The starting design is an antibody Fv directed at an Lrp/AsnC family transcriptional regulator. It rests against a helical stretch of the target and reaches a neighboring strand with CDR-H3.

Target sequence: MQSGNDSRMRAFILVHARPGKASGLAEQIRKIRGITAADAVTGDYDIIAVCEVADVKALGDLILDGLHRVEGIDKTSTCIVVG

Starting design: VH: QVQLQQSGPRLVRPSQTLSLTCAISGDSVSSKYGSWSWIRQSPSRGLEWLGRTLYFLQFLNYYAVSVKSRITVNPDTSRNQFTLQLNSVTPEDTALYYCARGYVMDRPRPGFDYWGQGTLVTVSS VL: QSALTQPASVSGSPGQSITISCTGTSSDIGGYNFVSWYQQHPDKAPKVLLYDVSKRASGVSSRFSGSKSGNTASLTISGLQAEDQADYHCSSFAEGNRFVFGGGTKLTVL

The two are predicted to dock like this:
């Protein structure tokens, strides 16, 4: 049983929503290519997304071209899986 | 406070390579909270963003479409600086060149918030 | 040509309000909320006024405000003062992890 292919990267992206903008945000984030899951959560962040991409450049492109196009995102924090 | 100090030649011949250096103090070229851009200004085109480097596990580079085939932005962590290399210049590359700190990976910061002093580069025909 | 379209010049009298427009496409202003505005006095580097469409940079007067609708962003300067005479530039984040600038607007205070 394989998960991931070769040296693909997994990351958790912690998302803060702008005030009043959190509704439906997880659904919009799930539509981004490379995002494998996105869920509204409790705690210091509003959404945690999971992504799987080929490399660091692809991760940067997903964040900057993908996530930053979604209306309602205030900021993100990216945690790359290393272990 | 963050300061950006530019250096490099002010006259370049057509077909040569334009090279400029931006030295950073008060921050690091490898900081996760900043990215490092070159922007130029001419009367006919106004401000034009050329490209940037930023550190996200490794240095990532992004370039404007108009210069993508000719440009390289090189970070240097040991000297805490970054350089612009623009190949095959023509008189249309004559401009006032700025380096600037700007947007980061996780979220935009307050625009391009620190700028170098500017270097007027003339490409002589 | 610049990627974003600004009027070449605008003018106003002290105390008036003026608005400078900045028009792009769905690949920049329309697709992102990362519009910035810069003030540039003669022989000086640009200074950021607004970012994220409408947020003021530190130390910037509340007379400066920003908005966008569709593919057009706007900078409004209320209570116009003589020191507001300068060039004003807009910029936006753009598809492909790039930034684009407008052509600039010269504001004259009469």
């Amino acid at each position: 049983m394989q998960s991931g292919n070769d040296s693909r990267m997994r990351a958790f992206i912690l998302v803060h929503a702008r005030p009043g903008k959190a509704s439906g945000l997880a659904e919009q984030i799930r539509k981004i290519r490379g995002i494998t899951a996105a869920d509204a959560v409790t705690g210091d962040y509003d959404i945690i997304a999971v992504c799987e991409v080929a490399d660091v450049k692809a991760l940067g492109d997903l964040i900057l071209d993908g996530l930053h196009r979604v209306e309602g995102i205030d900021k993100t924090s990216t945690c790359i899986v290393v272990g | 406070q963050v300061q950006l100090q530019q250096s490099g030649p002010r006259l370049v011949r057509p077909s040569q390579t334009l090279s400029l250096t931006c030295a950073i103090s008060g921050d690091s070229v490898s900081s996760k909270y900043g990215s490092w851009s070159w922007i130029r200004q001419s009367p006919s085109r106004g401000l034009e963003w050329l490209g940037r480097t930023l550190y996200f596990l490794q240095f990532l580079n992004y370039y404007a479409v108009s210069v993508k085939s000719r440009i390289t932005v090189n970070p240097d962590t040991s000297r805490n600086q970054f350089t612009l290399q623009l190949n095959s210049v023509t008189p249309e590359d004559t401009a006032l060149y700025y380096c600037a700190r700007g947007y980061v990976m996780d979220r935009p910061r307050p625009g391009f918030d620190y700028w170098g002093q500017g270097t007027l580069v003339t490409v002589s025909s | 040509q610049s990627a974003l379209t600004q009027p070449a010049s605008v003018s106003g009298s002290p105390g008036q309000s003026i608005t400078i427009s900045c028009t792009g496409t769905s690949s920049d202003i329309g697709g992102y909320n990362f519009v910035s505005w810069y003030q540039q006095h003669p022989d000086k580097a640009p200074k950021v006024l607004l970012y994220d469409v409408s947020k003021r940079a530190s130390g910037v007067s509340s007379r400066f405000s920003g908005s966008k609708s569709g593919n057009t962003a706007s900078l409004t300067i209320s209570g116009l003062q003589a020191e507001d005479q300068a060039d004003y530039h807009c910029s936006s984040f753009a598809e492909g992890n790039r930034f684009v600038f407008g052509g600039g607007t010269k504001l004259t205070v009469l």

Every structure and binding outcome here is computed from models of the complex, not measured. Binder residues are marked HC (heavy chain) or LC (light chain), unmarked residues belong to the target, and numbering is sequential along each chain.

HC F56 lies against V56, L59, I63 and T78, while HC M105 covers G60, I63 and L64. HC D106 pairs its backbone with that of T76, and the light chain makes polar contacts with D61, D65, R69 and E71. Each step alters the parent, the best design so far.

## Step 1

What does HC L57I + LC F93R do?

Predicted affinity holds level, and the parent stays. HC I57 touches V56 and I80 just as leucine does. LC R93 exchanges packing against L64 for hydrogen bonds to H68 and the L64 backbone, apparently an even trade.

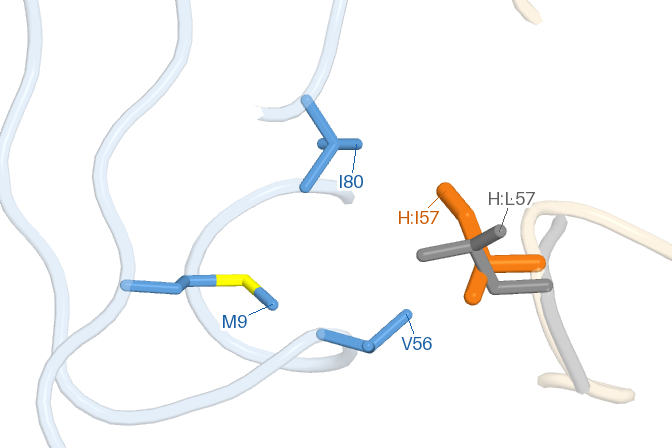
HC L57I beside M9, V56 and I80, with the old side chain gray, the new one orange and target residues blue. These views use one predicted model apiece and draw its polar contacts as dashes; the text goes by what most predictions agree on, which may be fewer bonds.

## Step 2

How does HC D106G + LC N97H fare?

It ranks far worse and is dropped. In the parent, HC D106 holds T76 and S77, and LC N97 hydrogen-bonds to D61 and D65. The variant cannot be placed reliably, so neither substitution can be singled out.

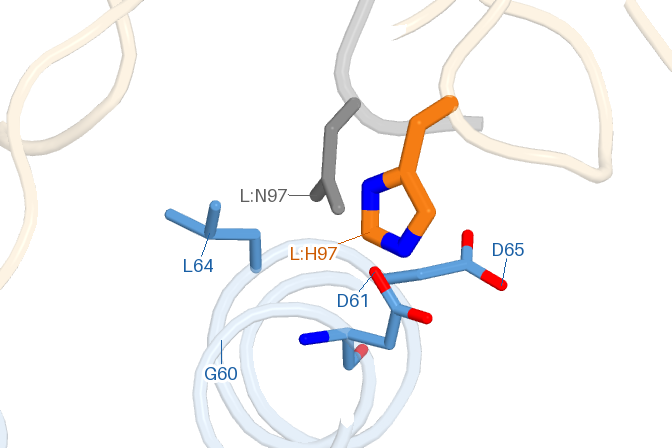
LC N97H with G60, D61, L64 and D65.

## Step 3

What follows from LC N33I + LC F34W?

The ranking hardly moves, so neither is kept. LC I33 rests against E71 instead of hydrogen-bonding to it. The larger ring of LC W34 reaches L64 as well as H68, while HC F56 loses T78.

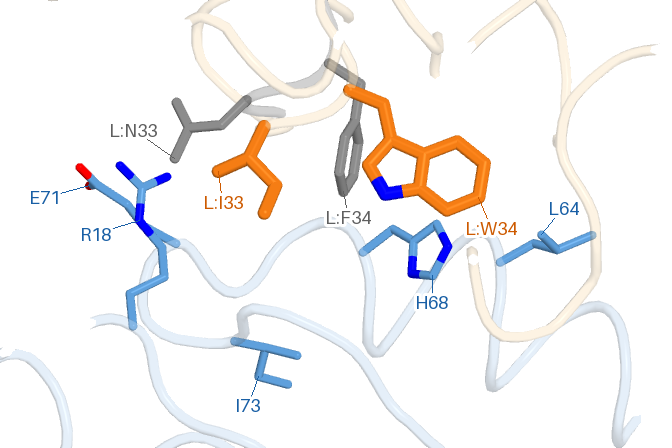
LC N33I + LC F34W near L64, H68 and E71.

## Step 4

Where does HC F56T + LC N97R rank?

About level with the parent, which stays. The small HC T56 gives up the hydrophobic patch and only grazes V56, while LC R97 forms salt bridges with D61 and D65. Charge pairing may offset the lost packing, though the pose also shifts.

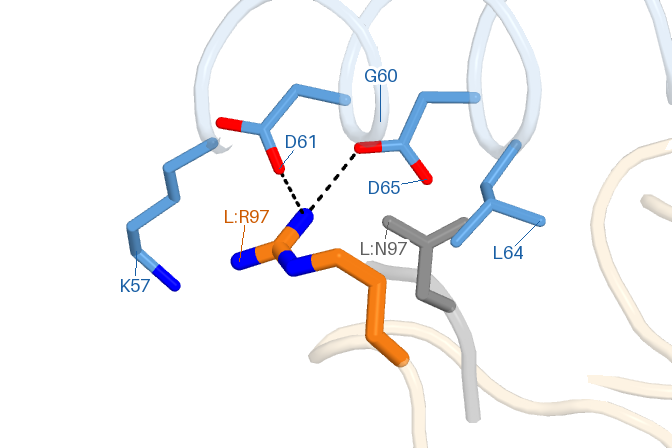
LC N97R with D61, L64 and D65.

## Step 5

What comes of HC L57H + HC D106E?

A predicted gain, and the pair is carried forward. HC H57 keeps I80 but leaves V56. HC E106 trades hydrogen bonds with T76 for bonds to T78, perhaps through its longer reach, and HC F56 adds G60. Neither substitution is tested alone.

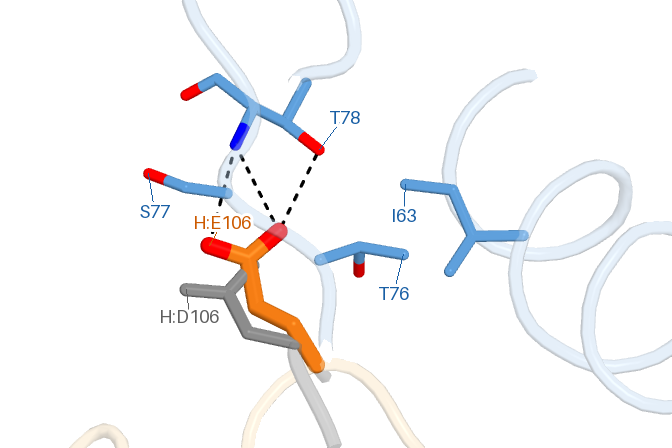
HC D106E beside T76, S77 and T78.

## Step 6

How does HC M105F + HC R107L compare with the parent?

Predicted binding is much the same, and the pair is set aside. HC M105 has no lasting contact in this parent, whereas phenylalanine covers G60, I63 and L64. HC 107 only brushes the target with either side chain. The contacts do not explain why the added packing brings no benefit.

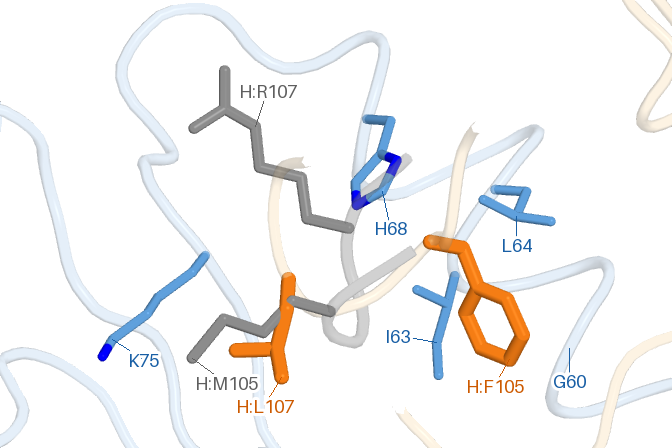
HC M105F + HC R107L near I63, L64 and K75, with the old binder laid onto the new pose.

## Step 7

What happens with HC M105F + HC E106Y?

Predicted affinity rises, making this the parent. HC F105 lies on I63 and L64 and pairs backbones with T76, while HC Y106 leaves T76 through T78 for K75. HC R107 now pairs backbones with D74, and HC H57 bonds to the T78 backbone, although CDR-L3 loses contacts with L64 and D65. Given step 6, phenylalanine's value seems to depend on its neighbors.

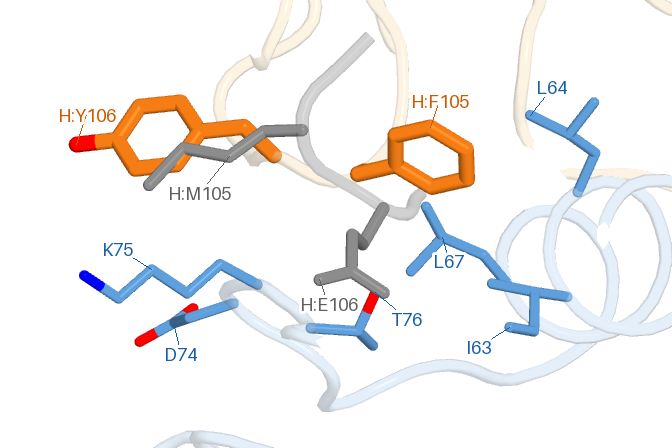
HC M105F + HC E106Y near I63, L64, K75 and T76, with the old binder laid onto the new pose.

## Step 8

What is the effect of HC H57L + HC R107L?

A large predicted loss, so the parent stands. No trustworthy pose emerges. Leucine cannot reproduce the bond from HC H57 to the T78 backbone, and replacing HC R107 may unsettle the pairing with D74, but both explanations are inferences.

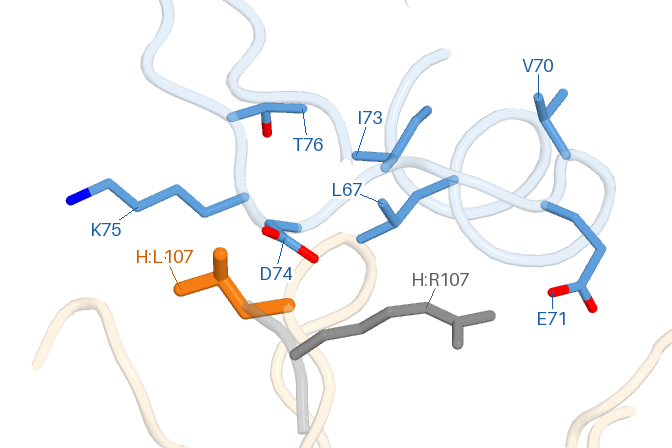
HC R107L near I73, D74 and K75, with the variant laid onto the parent's pose.

## Step 9

How does LC F93Y + LC N97S turn out?

It ranks about the same and is not adopted. With its added hydroxyl, LC Y93 leaves H68 and bonds to D65 and the L64 backbone. LC S97 engages L64 and D65 more closely than asparagine, but LC Y32 loses its bond to D65. Extra hydrogen bonds here may merely replace those made with water.

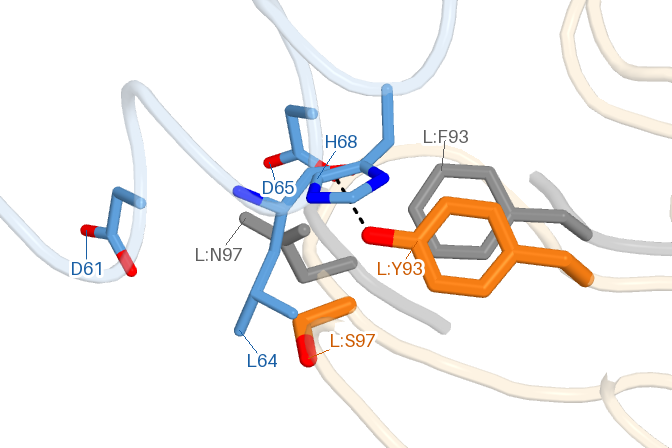
LC F93Y + LC N97S with D61, L64, D65 and H68.

## Step 10

What does HC Y103V + HC Y106A bring?

This variant is predicted to bind more tightly and becomes the parent. The direct contacts do not say why: HC 103 makes no stable contact before or after, and HC A106 gives up tyrosine's packing against K75. Smaller side chains may let the interface resettle, since HC K32 reaches S77 and HC L54 reaches L64, although LC E95 loses its salt bridge to R69.

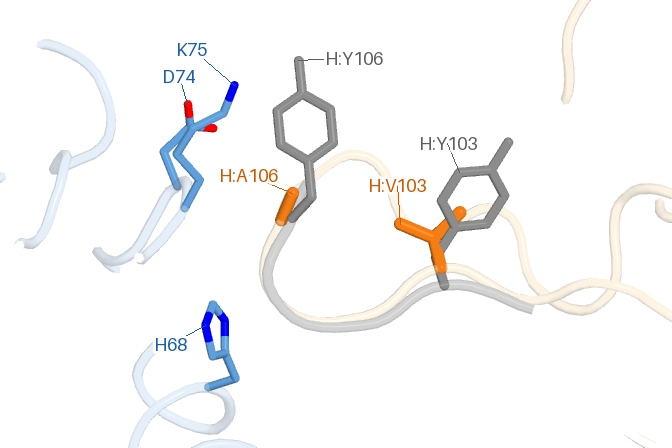
HC Y103V + HC Y106A with H68, D74 and K75.

## Step 11

How does the design respond to HC F105G + LC N97S?

Predicted affinity falls, and the pair is discarded. HC G105 loses the packing against I63 and L64 and the backbone bond to T76, while LC S97 only skims D65. Since LC N97S is tolerated in step 9, the missing ring and glycine's flexibility are the likelier causes.

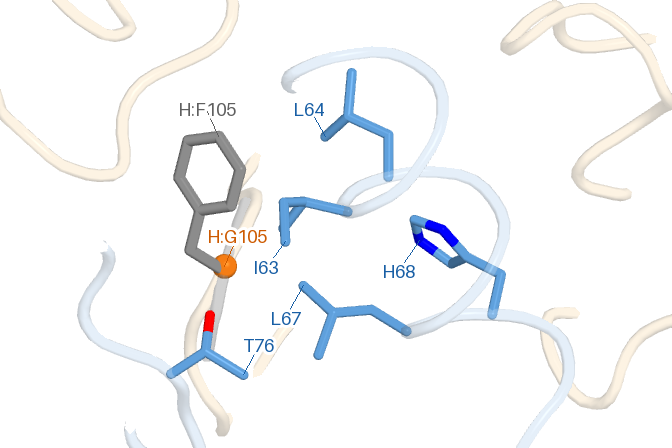
HC F105G beside I63, L64 and T76.

## Step 12

What results from HC A106E + LC F34A?

A better predicted binder, which takes over as parent. HC E106 settles against K75, as does HC Y33. Glutamate plausibly suits this lysine, though no salt bridge appears. LC 34 makes only glancing contact before and after, but its share of the effect is unknown.

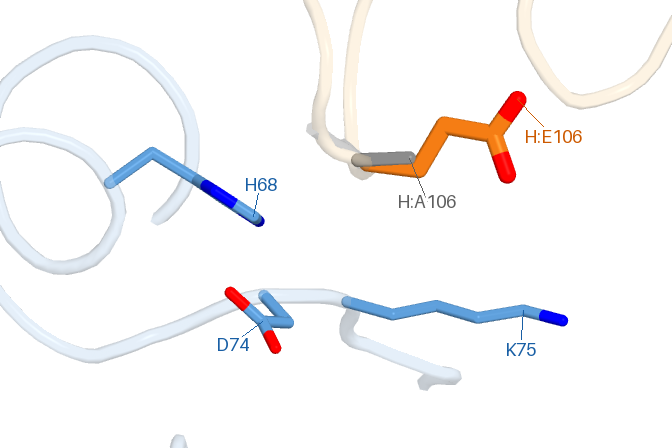
HC A106E with H68, D74 and K75.

## Step 13

Where does HC H57L + LC F93R leave the design?

It is predicted to bind far more weakly and is rejected. HC L57 regains V56 but loses the T78 backbone bond, and the heavy chain also loses its K75 packing and T76 pairing. LC R93 leaves R69 for the L64 backbone and a salt bridge with D65. Both residues are tolerated in earlier designs, suggesting that the interface now relies on different contacts.

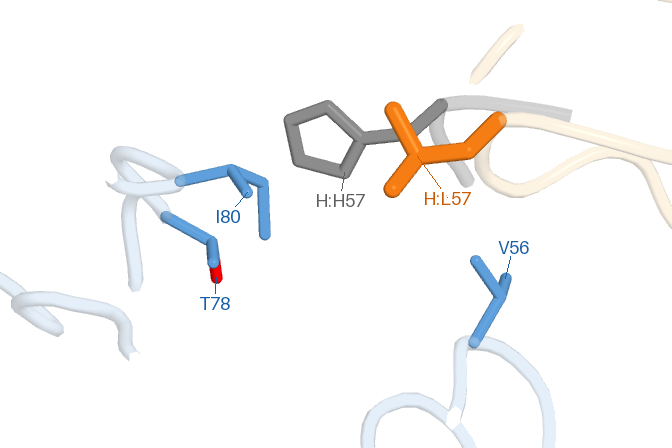
HC H57L beside V56, T78 and I80.

## Step 14

How does HC R109K + LC F93L rank?

Far worse, leaving the parent in place. HC K109 keeps the positive charge but loses arginine's hydrogen bonds to H68, so charge alone seems insufficient to hold that contact. LC L93 lies against H68 instead of R69. Either substitution could be responsible.

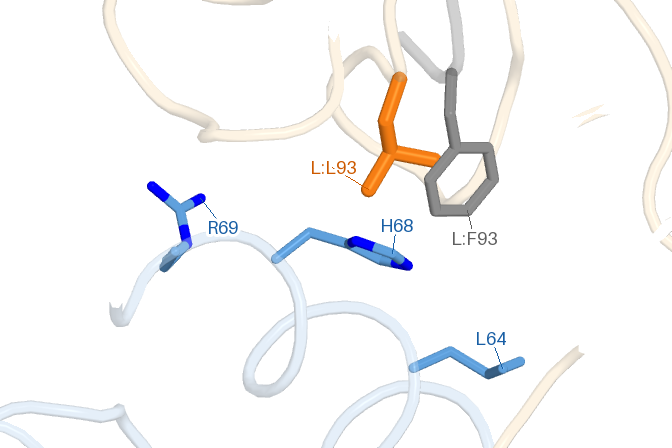
LC F93L with L64, H68 and R69.

## Step 15

What about HC Y33D + HC E106D?

It is a poorer predicted binder and is not retained. Neither aspartate keeps the packing against K75, and bonds to the backbones of H68, D74 and T78 disappear. Beside K75, reach and packing surface appear to matter more than added negative charge.

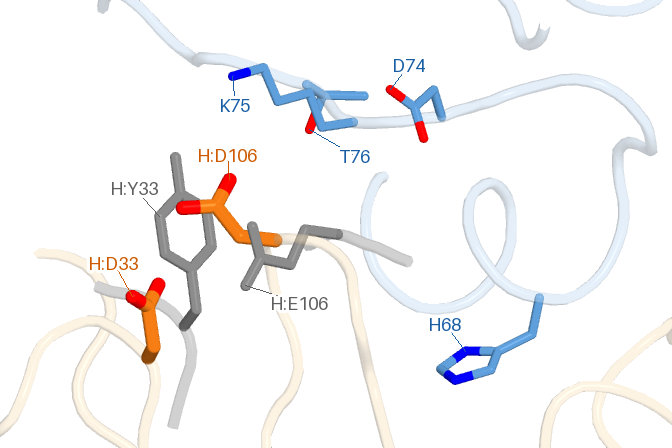
HC Y33D + HC E106D with H68, D74, K75 and T76.

## What the target wants

The best design comes from step 12 and ranks far better than the start. It carries HC L57H + HC Y103V + HC M105F + HC D106E + LC F34A.

Final design: VH: QVQLQQSGPRLVRPSQTLSLTCAISGDSVSSKYGSWSWIRQSPSRGLEWLGRTLYFHQFLNYYAVSVKSRITVNPDTSRNQFTLQLNSVTPEDTALYYCARGVVFERPRPGFDYWGQGTLVTVSS VL: QSALTQPASVSGSPGQSITISCTGTSSDIGGYNAVSWYQQHPDKAPKVLLYDVSKRASGVSSRFSGSKSGNTASLTISGLQAEDQADYHCSSFAEGNRFVFGGGTKLTVL

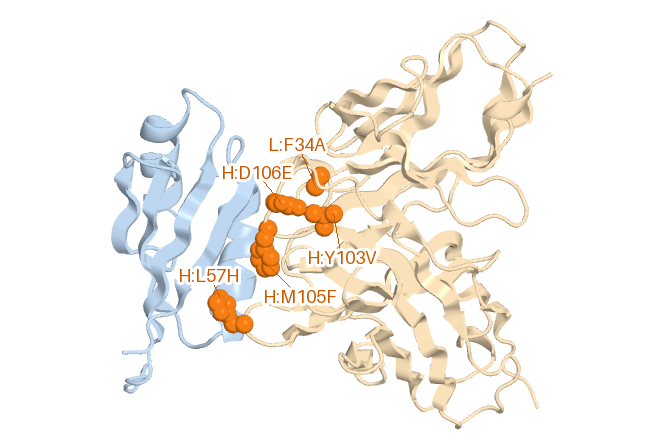
The final complex, with the target pale blue, the binder pale orange and side chains that differ from the start as orange spheres.

The predictions favor a binder that covers the helix with nonpolar side chains and hydrogen-bonds along the strand's backbone. Aromatic HC F56 and HC F105, with HC V104, cover the patch around I63 and L64. HC H57 offers a polar ring to the T78 backbone, while HC F105 and HC R107 pair with T76 and D74. The models also favor glutamate at HC 106 and tyrosine at HC 33 against K75, arginine at HC 109 for H68, and an aromatic ring at LC 93 beside R69.

Predicted losses accompany glycine at HC 105 or HC 106, a return to leucine at HC 57, short aspartates around K75, and replacement of HC R109 or LC F93 in the final interface. Extra polar contacts with D65 bring no clear predicted gain. Because every substitution comes with a partner, these preferences are inferences tied to their surroundings.